# A minibinder against a VapC-family PIN domain, swap by swap

## The target and the starting design

The target is a PIN domain ribonuclease of the VapC toxin family, from Candidatus Aerophobetes. VapC proteins are typically the RNA-cutting toxins of bacterial toxin-antitoxin pairs. Everything below, structures and outcomes alike, is computed; no assay has tested any of it.

Target sequence: MIFIDANIVMYAVGRPHRYKEACARIIVDISEGKIPTVTDCEILQEILYRYWYIRELEKGLQVFEDFQNLVPKIFPIGREDLIESAQILRENFPVSPRDALHVAVMRNNGVNSILSTDTHFDLIPRIQRKDPLTMSDESV

Starting binder sequence: QVDDDYKDEEFFARAKEYLSKYFGLKGKNVDFLARFLLLFVKSDNDDGDDDEDLLEEFKTVIERLLRQ

Here is the predicted structure of the unmutated complex.
């Protein structure tokens, strides 16, 4: 089971970038059932917020709908997740509160791998970040 | 605005037809892939591309991504 970060879908449907095609291939593989993925409800909120912030809300709503239909398991956010995320922040890893919440959800649900372009996840103990470029190379 | 809606629906229908005919995809997976790859192509070929150019890019991208 692999936790998927918002940046995977956002790069796949973003402007030309070295991550774009690798992220798109991952999305296709997930849609075909080749990569068992999970995410959380905060990722869905993050997608809505980021597109709203850059004044592309219509695109954001489309990405939101497609992404939630893509990922078969989407964890709710509960008080226990927030409590754990606060503990992660007290450990002073260089992660945002939002990323600490994703790590907390992963820990509370026994998920140890994350698909993400954000190398800050490499600094968190017991979390293995999967880089989209590495996964795309292995699929060839 | 209404014209944009009609063009998107026609493009979406043509994209789904291509996916169904050449890759045997059905149901929700066809709908998802058509929408996703349309977003991919539109964002890659920003501004000024007409629908025929986008459809040709869509076909190229599908061949590259689905024919591993």
């Amino acid at each position: 089971m692999i936790f998927i970060d918002a940046n995977i879908v956002m790069y796949a449907v973003g402007r030309p970038h070295r991550y774009k095609e690798a992220c798109a291939r991952i999305i296709v593989d997930i849609s075909e059932g080749k990569i068992p993925t999970v995410t959380d409800c905060e990722i869905l909120q993050e997608i809505l917020y980021r597109y709203w912030y850059i004044r592309e809300l219509e695109k954001g709503l489309q990405v939101f709908e497609d992404f939630q239909n893509l990922v078969p398991k989407i964890f709710p956010i509960g008080r226990e997740d927030l409590i754990e995320s606060a503990q992660i922040l007290r450990e002073n890893f260089p992660v945002s509160p939002r990323d600490a919440l994703h790590v907390a959800v992963m820990r509370n649900n026994g998920v140890n791998s994350i698909l993400s372009t954000d190398t800050h996840f490499d600094l968190i103990p017991r979390i293995q970040r999967k880089d989209p470029l590495t996964m795309s190379d292995e699929s060839v | 605005q209404v014209d944009d809606d009609y063009k998107d629906e026609e493009f979406f229908a043509r994209a789904k037809e291509y996916l169904s005919k050449y890759f045997g995809l059905k149901g929700k997976n066809v709908d998802f892939l058509a929408r996703f790859l349309l977003l991919f192509v539109k964002s890659d070929n920003d501004d000024g591309d007409d629908d025929e150019d986008l459809l040709e890019e869509f076909k190229t991208v599908i061949e590259r991504l689905l024919r591993q």

The starting binder has 68 residues, and in the model it meets the target mostly through its second helix. There F36 packs on the target's A12, V13, A24 and I27, while F32 reaches I27, S31, D66 and L70. L39 sits on V13 and Q62, and L33 on V28 and S31. Charged pairs ring this greasy centre: binder R35 with target D66, D44 with K20, and, from the third helix, R64 with E21. S43 hydrogen-bonds through its side chain to K20 and to the backbone of V13 and G14. L65 and L66 cover V28, with L65 also touching E21 and R25.

Each variant below is compared with the template, meaning the best design so far.

## F36→Q, L39→V, R64→N, L65→Y

These four swaps touch both binding helices. F36 and L39 supply greasy contacts, R64 pairs with E21, and L65 packs on E21, R25 and V28.

Benchmarked against the template, this variant is predicted to rank far lower for binding, so the template stays. The model finds no placement it trusts, so there are no new contacts to read. One plausible factor is polarity: glutamine is a poor match for the greasy patch under F36, and asparagine has no charge to offer E21.

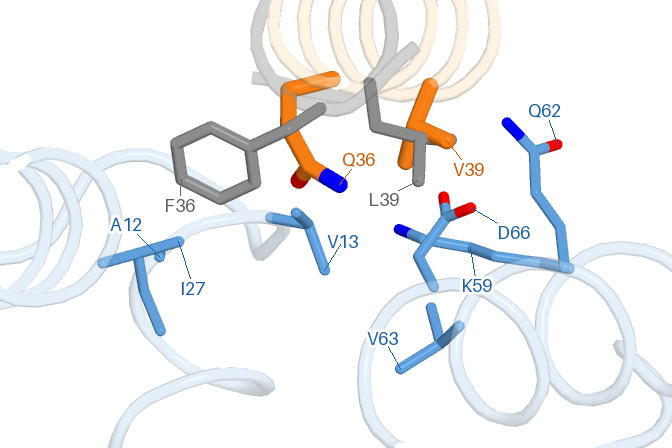
Close-up of F36→Q and L39→V, the variant laid onto the earlier design's pose, with old side chains gray, new ones orange and target residues including A12, V13, I27, Q62 and D66 blue. Dashes in these pictures mark polar contacts in a single prediction; a bond that most other predictions lack is treated as absent in the text.

## L25→V, S43→G

L25 is in a loop and has no steady contact with the target. S43, late in helix 2, makes the hydrogen bonds to K20, V13 and G14 described above.

This variant is predicted to engage the target more strongly than the template does, and it becomes the new template. G43 has only faint contact with V13, G14, R15, P16 and K20, so the serine's hydrogen bonds are gone. Elsewhere, binder D46 gains a salt bridge with target R15, an attraction of opposite charges that may repay the loss. The two swaps can't be separated here.

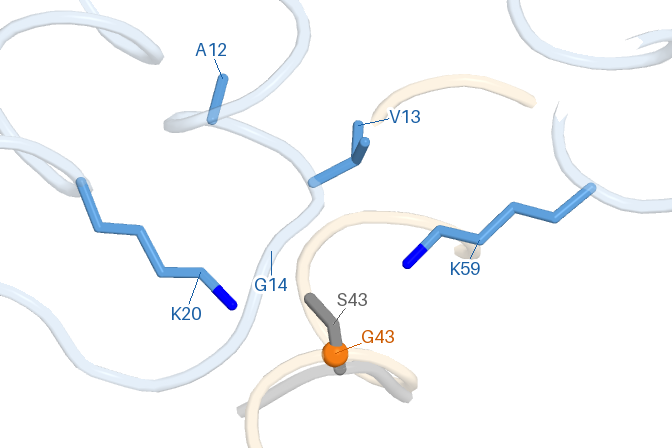
Close-up of S43→G, with target residues A12, V13, G14, K20 and K59 drawn.

## L39→Y, L65→W

L39 still packs on V13 and Q62; in the new template L65 packs on A24 and R25. Both leucines give way to larger aromatics.

Should the binder carry this pair, its affinity for the target is predicted to fall sharply. The template is unchanged. No reliable pose emerges, though the added bulk may be more than these positions can hold.

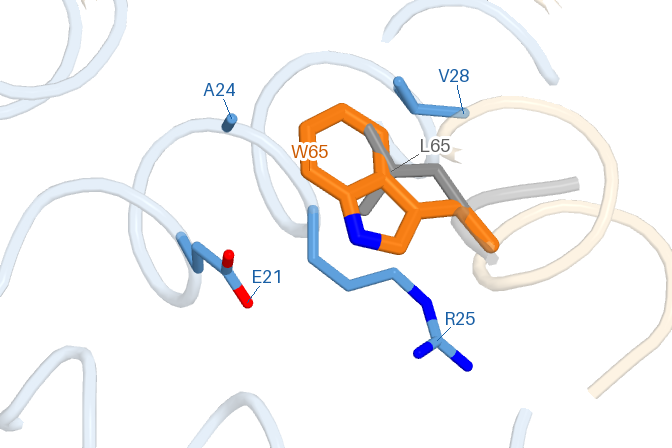
Close-up of L65→W, with target residues E21, A24, R25 and V28 drawn.

## N29→L, F36→I

N29, at the start of helix 2, packs on S31 and hydrogen-bonds through its side chain to that residue's backbone. F36 sits on A12, V13, A24 and I27.

Together, these swaps probably impair binding badly, by the model's estimate, and the template holds. The variant's pose is too uncertain to interpret. Leucine can't replace asparagine's side-chain hydrogen bond, which may be part of the cost, but F36→I is a second suspect.

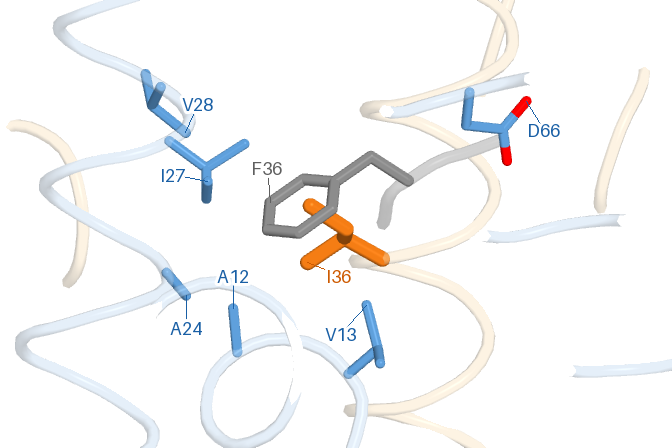
Close-up of F36→I, with target residues A12, V13, A24, I27, V28 and D66 drawn.

## L33→F, D46→W

L33 lies lightly against V28 and S31. D46, in the loop after helix 2, holds the salt bridge with R15.

With these swaps, the binder is predicted to bind the target far less avidly, and the template remains in place. The model can't place the variant with confidence. Tryptophan has no charge to pair with R15, a likely loss, though the larger ring at 33 could matter as well.

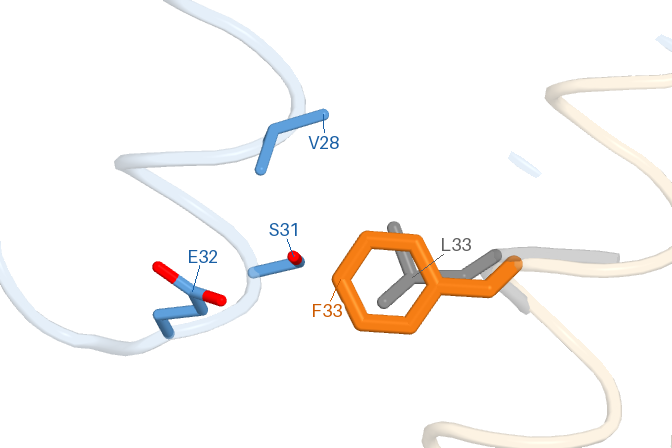
Close-up of L33→F, with target residues V28, S31 and E32 drawn.

## F36→I, L66→I

F36 covers the A12, V13, A24 and I27 patch, and L66 packs on V28 from helix 3. Both replacements are greasy.

Benchmarked against the template, the variant is predicted to rank far lower, and it is not carried forward. With no dependable pose, the contacts don't explain why. Polarity is not the obvious culprit, so side-chain shape is the better guess.

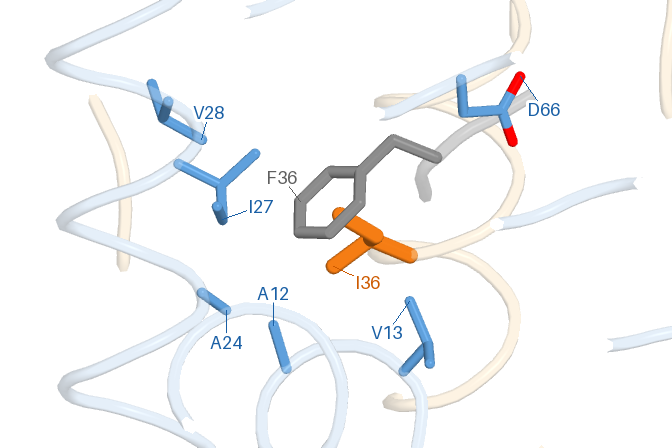
Close-up of F36→I, with target residues A12, V13, A24, I27, V28 and D66 drawn.

## F32→L, L39→K, R64→M, L65→H

F32 packs on I27, S31, D66 and L70; L39 on V13 and Q62; L65 on A24 and R25. R64 pairs with E21.

This variant is predicted to engage the target much less strongly than the template does, which therefore stands. Its placement is unresolved. Lysine brings charge to a position that rests on V13, while methionine removes the charge that pairs with E21; either could contribute.

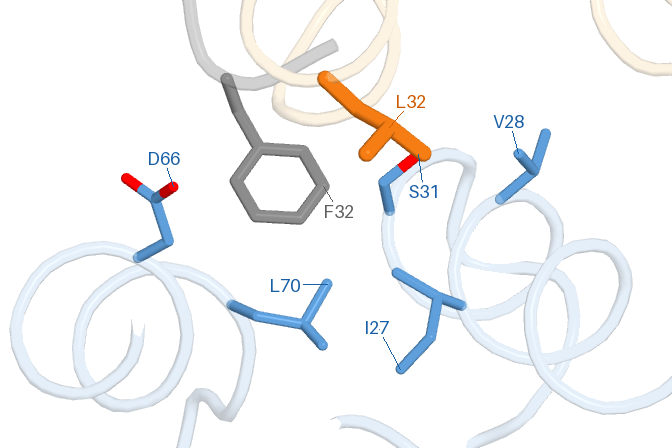
Close-up of F32→L, the variant laid onto the earlier design's pose, with target residues I27, V28, S31, D66 and L70 drawn.

## L33→I, F36→S

L33 makes light contact with V28 and S31, and F36 fills the patch of A12, V13, A24 and I27.

Should the binder carry these swaps, its predicted affinity drops a long way, and the template is kept. No pose can be trusted. Serine is small and polar, so it probably leaves the greasy patch poorly covered.

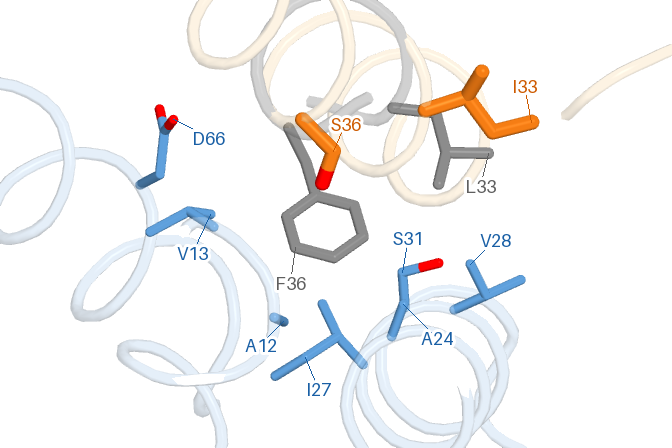
Close-up of F36→S and L33→I, the variant laid onto the earlier design's pose, with target residues including A12, V13, I27, S31 and D66 drawn.

## F32→M, D44→S

F32 packs on I27, S31, D66 and L70, and D44 forms a salt bridge with K20.

The pair probably impairs binding, according to the prediction, and the template stays. Here the pose is readable. M32 keeps S31, D66 and L70 but loses I27, and S44 only skims G14, P16 and K20. N29's packing on S31 and the D46–R15 salt bridge vanish too. Neutral serine can't form the salt bridge with K20, a likely part of the loss.

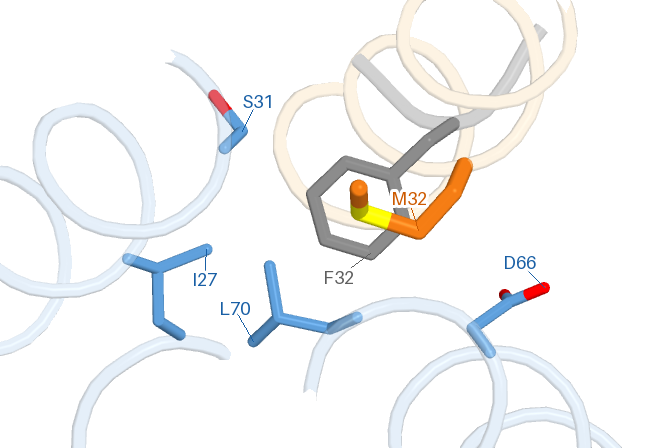
Close-up of F32→M, with target residues I27, S31, D66 and L70 drawn.

## R35→Y, L39→F

R35 packs on D66 and forms a salt bridge with it. L39 packs on V13 and Q62.

With this pair, the binder is predicted to bind far less avidly, leaving the template as it was. The model offers no firm pose. Tyrosine lacks the positive charge that answers D66, which may well hurt, but the larger ring at 39 is not excluded.

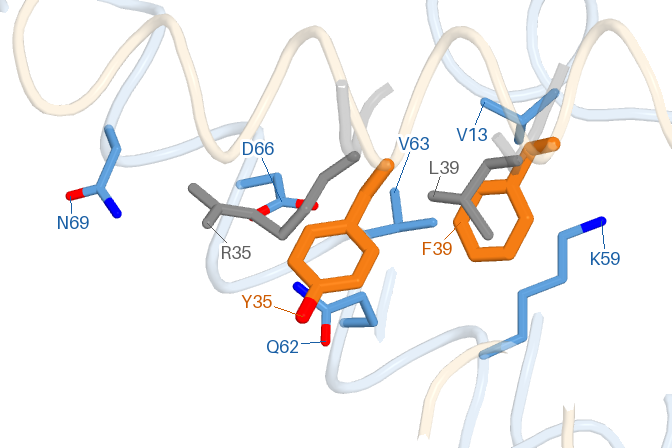
Close-up of L39→F and R35→Y, with target residues including V13, Q62, V63, D66 and N69 drawn.

## L33→N, G43→L

L33 touches V28 and S31 lightly. G43 has faint contact with V13, G14, R15, P16 and K20.

Benchmarked against the template, this variant is predicted to rank far lower, and the template persists. Its pose is not credible enough to read. Asparagine is a polar stand-in for a greasy residue, and leucine adds bulk where glycine had none; the blame can't be divided.

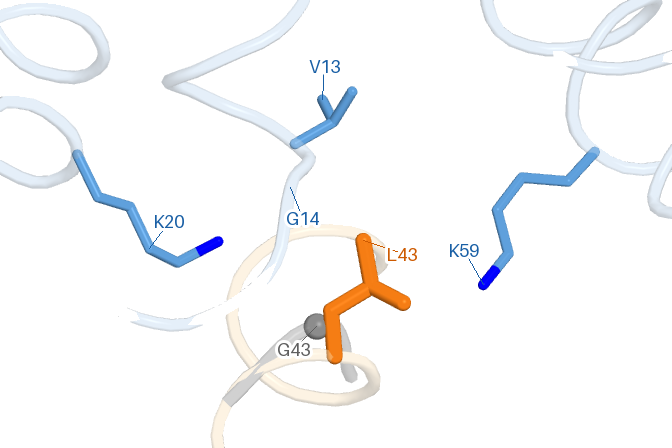
Close-up of G43→L, with target residues V13, G14, K20 and K59 drawn.

## F36→E, L66→A

F36 packs on A12, V13, A24 and I27, and L66 on V28.

The variant is predicted to engage the target far less strongly than the template, which is retained. No convincing pose appears. A negative charge among greasy residues is the likelier problem, though the shortened residue 66 changed with it.

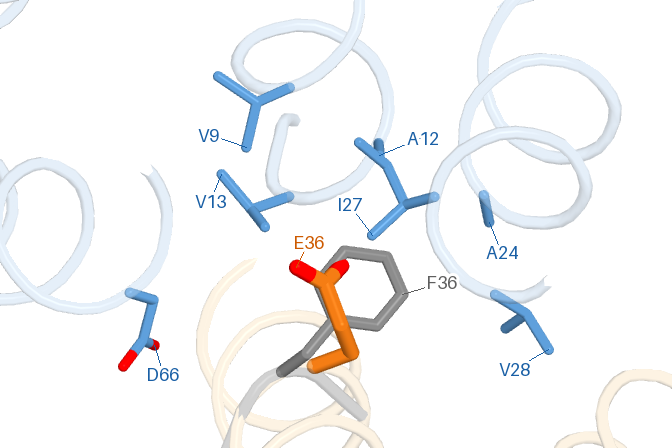
Close-up of F36→E, the variant laid onto the earlier design's pose, with target residues including V9, A12, V13, I27 and D66 drawn.

## F36→I, I62→V

F36 has the same four partners as before. I62, in helix 3, has no steady contact with the target.

Should the binder carry these swaps, its affinity is predicted to fall, and the template doesn't change. The pose shifts. I36 keeps V13, A24 and I27 but loses A12; R35 no longer packs on D66, and F40 loses its backbone hydrogen bond to K20. New contacts, including K28 on N69, don't appear to compensate. Isoleucine's smaller side chain may cover the patch less well in this setting.

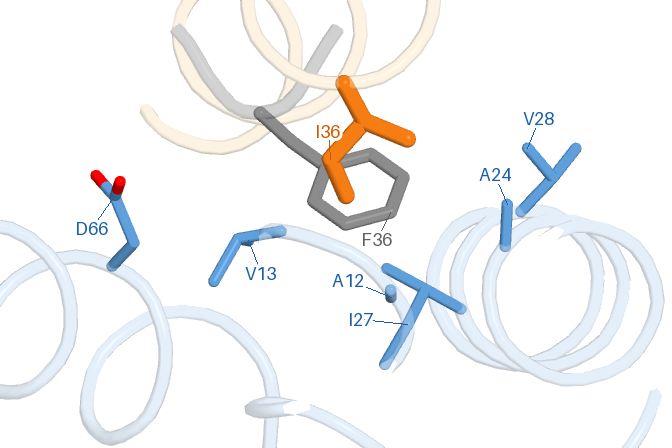
Close-up of F36→I, with target residues A12, V13, A24, I27, V28 and D66 drawn.

## F36→Y, D46→Q

F36 again covers the greasy patch, and D46 holds its salt bridge with R15.

This pair probably impairs binding, the model predicts, and the template survives. Y36 actually looks well occupied: it packs on V9, A12, V13, I27 and D66 and hydrogen-bonds to the backbone of V9. Q46, however, has no steady contact. Neutral glutamine can't keep the salt bridge, which may outweigh the tyrosine's gains.

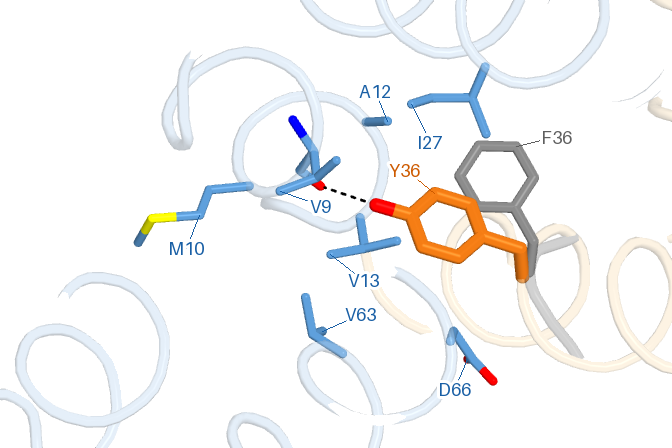
Close-up of F36→Y, with target residues including V9, A12, V13, I27 and D66 drawn.

## D5→A, I62→V

Neither D5, in a loop near the start of the chain, nor I62 has a steady contact with the target.

With both swaps, the binder is predicted to bind the target more avidly, and this variant becomes the template. The contacts don't explain it: A5 and V62 also stay clear of the target, and D44 even loses its packing on K20.

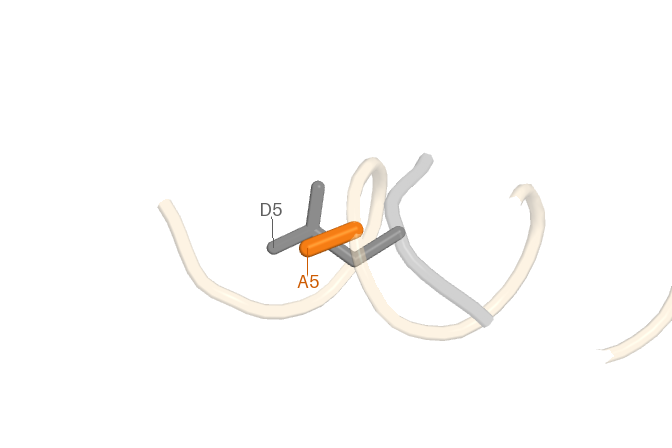
Close-up of D5→A, where no target residue is close enough to be drawn.

## D3→N, F32→A, F36→I, L66→A

D3 has no steady contact. F32 packs on I27, S31, D66 and L70; F36 on A12, V13, A24 and I27; L66 on V28.

Benchmarked against the template, this variant is predicted to rank higher for binding, and it takes over as template. The pose shifts. A32 keeps D66 and L70, I36 rests on I27 and D66, and N3 and A66 barely reach Q62 and R25. F23 now packs on V28 and E32, and G24 makes a backbone hydrogen bond to E32. The smaller side chains may make room for this arrangement, but no single swap can claim the gain.

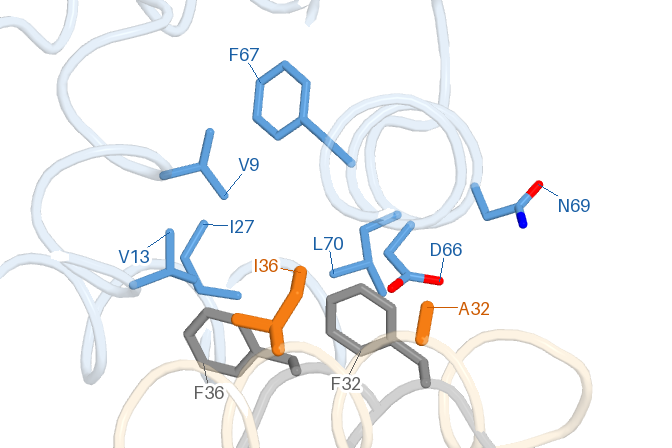
Close-up of F36→I and F32→A, with target residues including V13, I27, D66, N69 and L70 drawn.

## L39→M, F40→Y

In this template L39 packs on V13 alone. F40 packs on A12, K20 and A24, with a backbone hydrogen bond to K20.

The variant is predicted to engage the target about as strongly as the template does, so the template stays. M39 adds Q62 and V63, and Y40 keeps every contact F40 had. Q68 gains packing on E21 while L65 loses it, a trade that may explain the near tie.

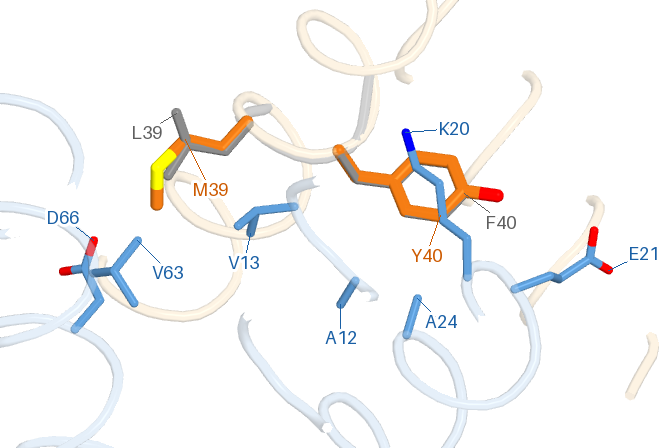
Close-up of F40→Y and L39→M, with target residues including A12, V13, K20, A24 and V63 drawn.

## N29→L, L39→M

N29 packs on L70 and hydrogen-bonds through its side chain to the backbone of S31. L39 packs on V13.

Should the binder carry this pair, its affinity is predicted to fall steeply, and the template is kept. M39 makes the same contacts as in the previous variant, and L29 still packs on L70, but the hydrogen bond to S31 is gone. Since L39→M did no evident harm beside F40→Y, the loss at 29 is the stronger suspect.

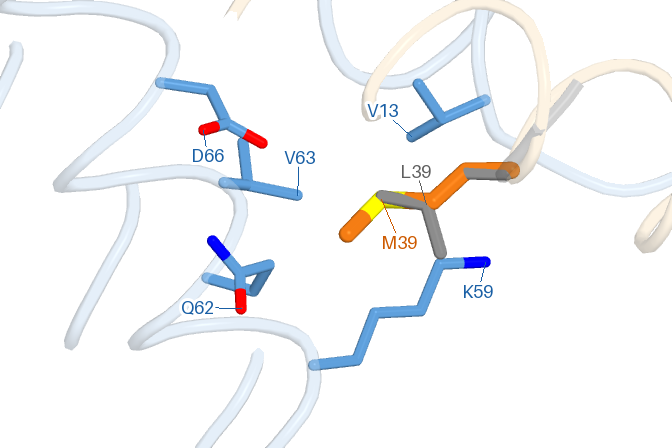
Close-up of L39→M, with target residues V13, K59, Q62, V63 and D66 drawn.

## The final design

The overall best is the variant that introduced N3, A32, I36 and A66, on top of V25, G43, A5 and V62. It is predicted to bind far better than the starting design, with a confidently modelled interface.

Final binder sequence: QVNDAYKDEEFFARAKEYLSKYFGVKGKNVDALARILLLFVKGDNDDGDDDEDLLEEFKTVVERLARQ

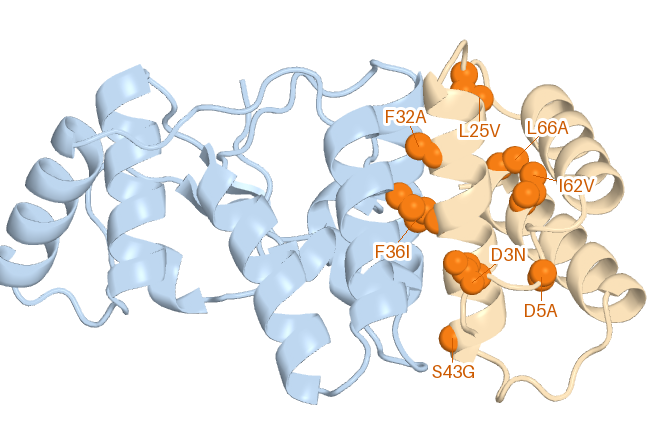
The whole final complex, target pale blue and binder pale orange, with the side chains that differ from the start shown as orange spheres.

## What this target wants from a binder

The predictions favor a greasy strip on helix 2 with charges matched around it. At 36, facing I27, keep a hydrophobic residue: glutamine, serine and glutamate all sit in variants that fall far. Isoleucine depends on its surroundings, failing beside F32 but appearing in the best design beside A32 and A66. At 32, alanine is part of that success, while leucine and methionine appear only in weaker variants.

Leucine is the safe choice at 33 and 65, where every replacement tried belongs to a losing set. At 39, leucine or methionine looks acceptable; valine, lysine and the aromatics all come in losing company. Position 40 seems to take phenylalanine or tyrosine.

Around the strip, the predictions favor arginine at 35 for D66, arginine at 64 for E21, and aspartate at 44 for K20. Neutral replacements at these positions all occur in losing variants, though never alone. Asparagine at 29, bonded to the backbone of S31, has the most consistent case: both variants with leucine there fall far. Glycine at 43 is compatible with the best design, and leucine there is best avoided. The D46–R15 salt bridge is less certain, since it is absent from the final interface.

Finally, swaps far from the target can accompany a gain that contacts don't explain, and paired swaps leave credit and blame shared. Testing the key positions one at a time would sharpen these lessons.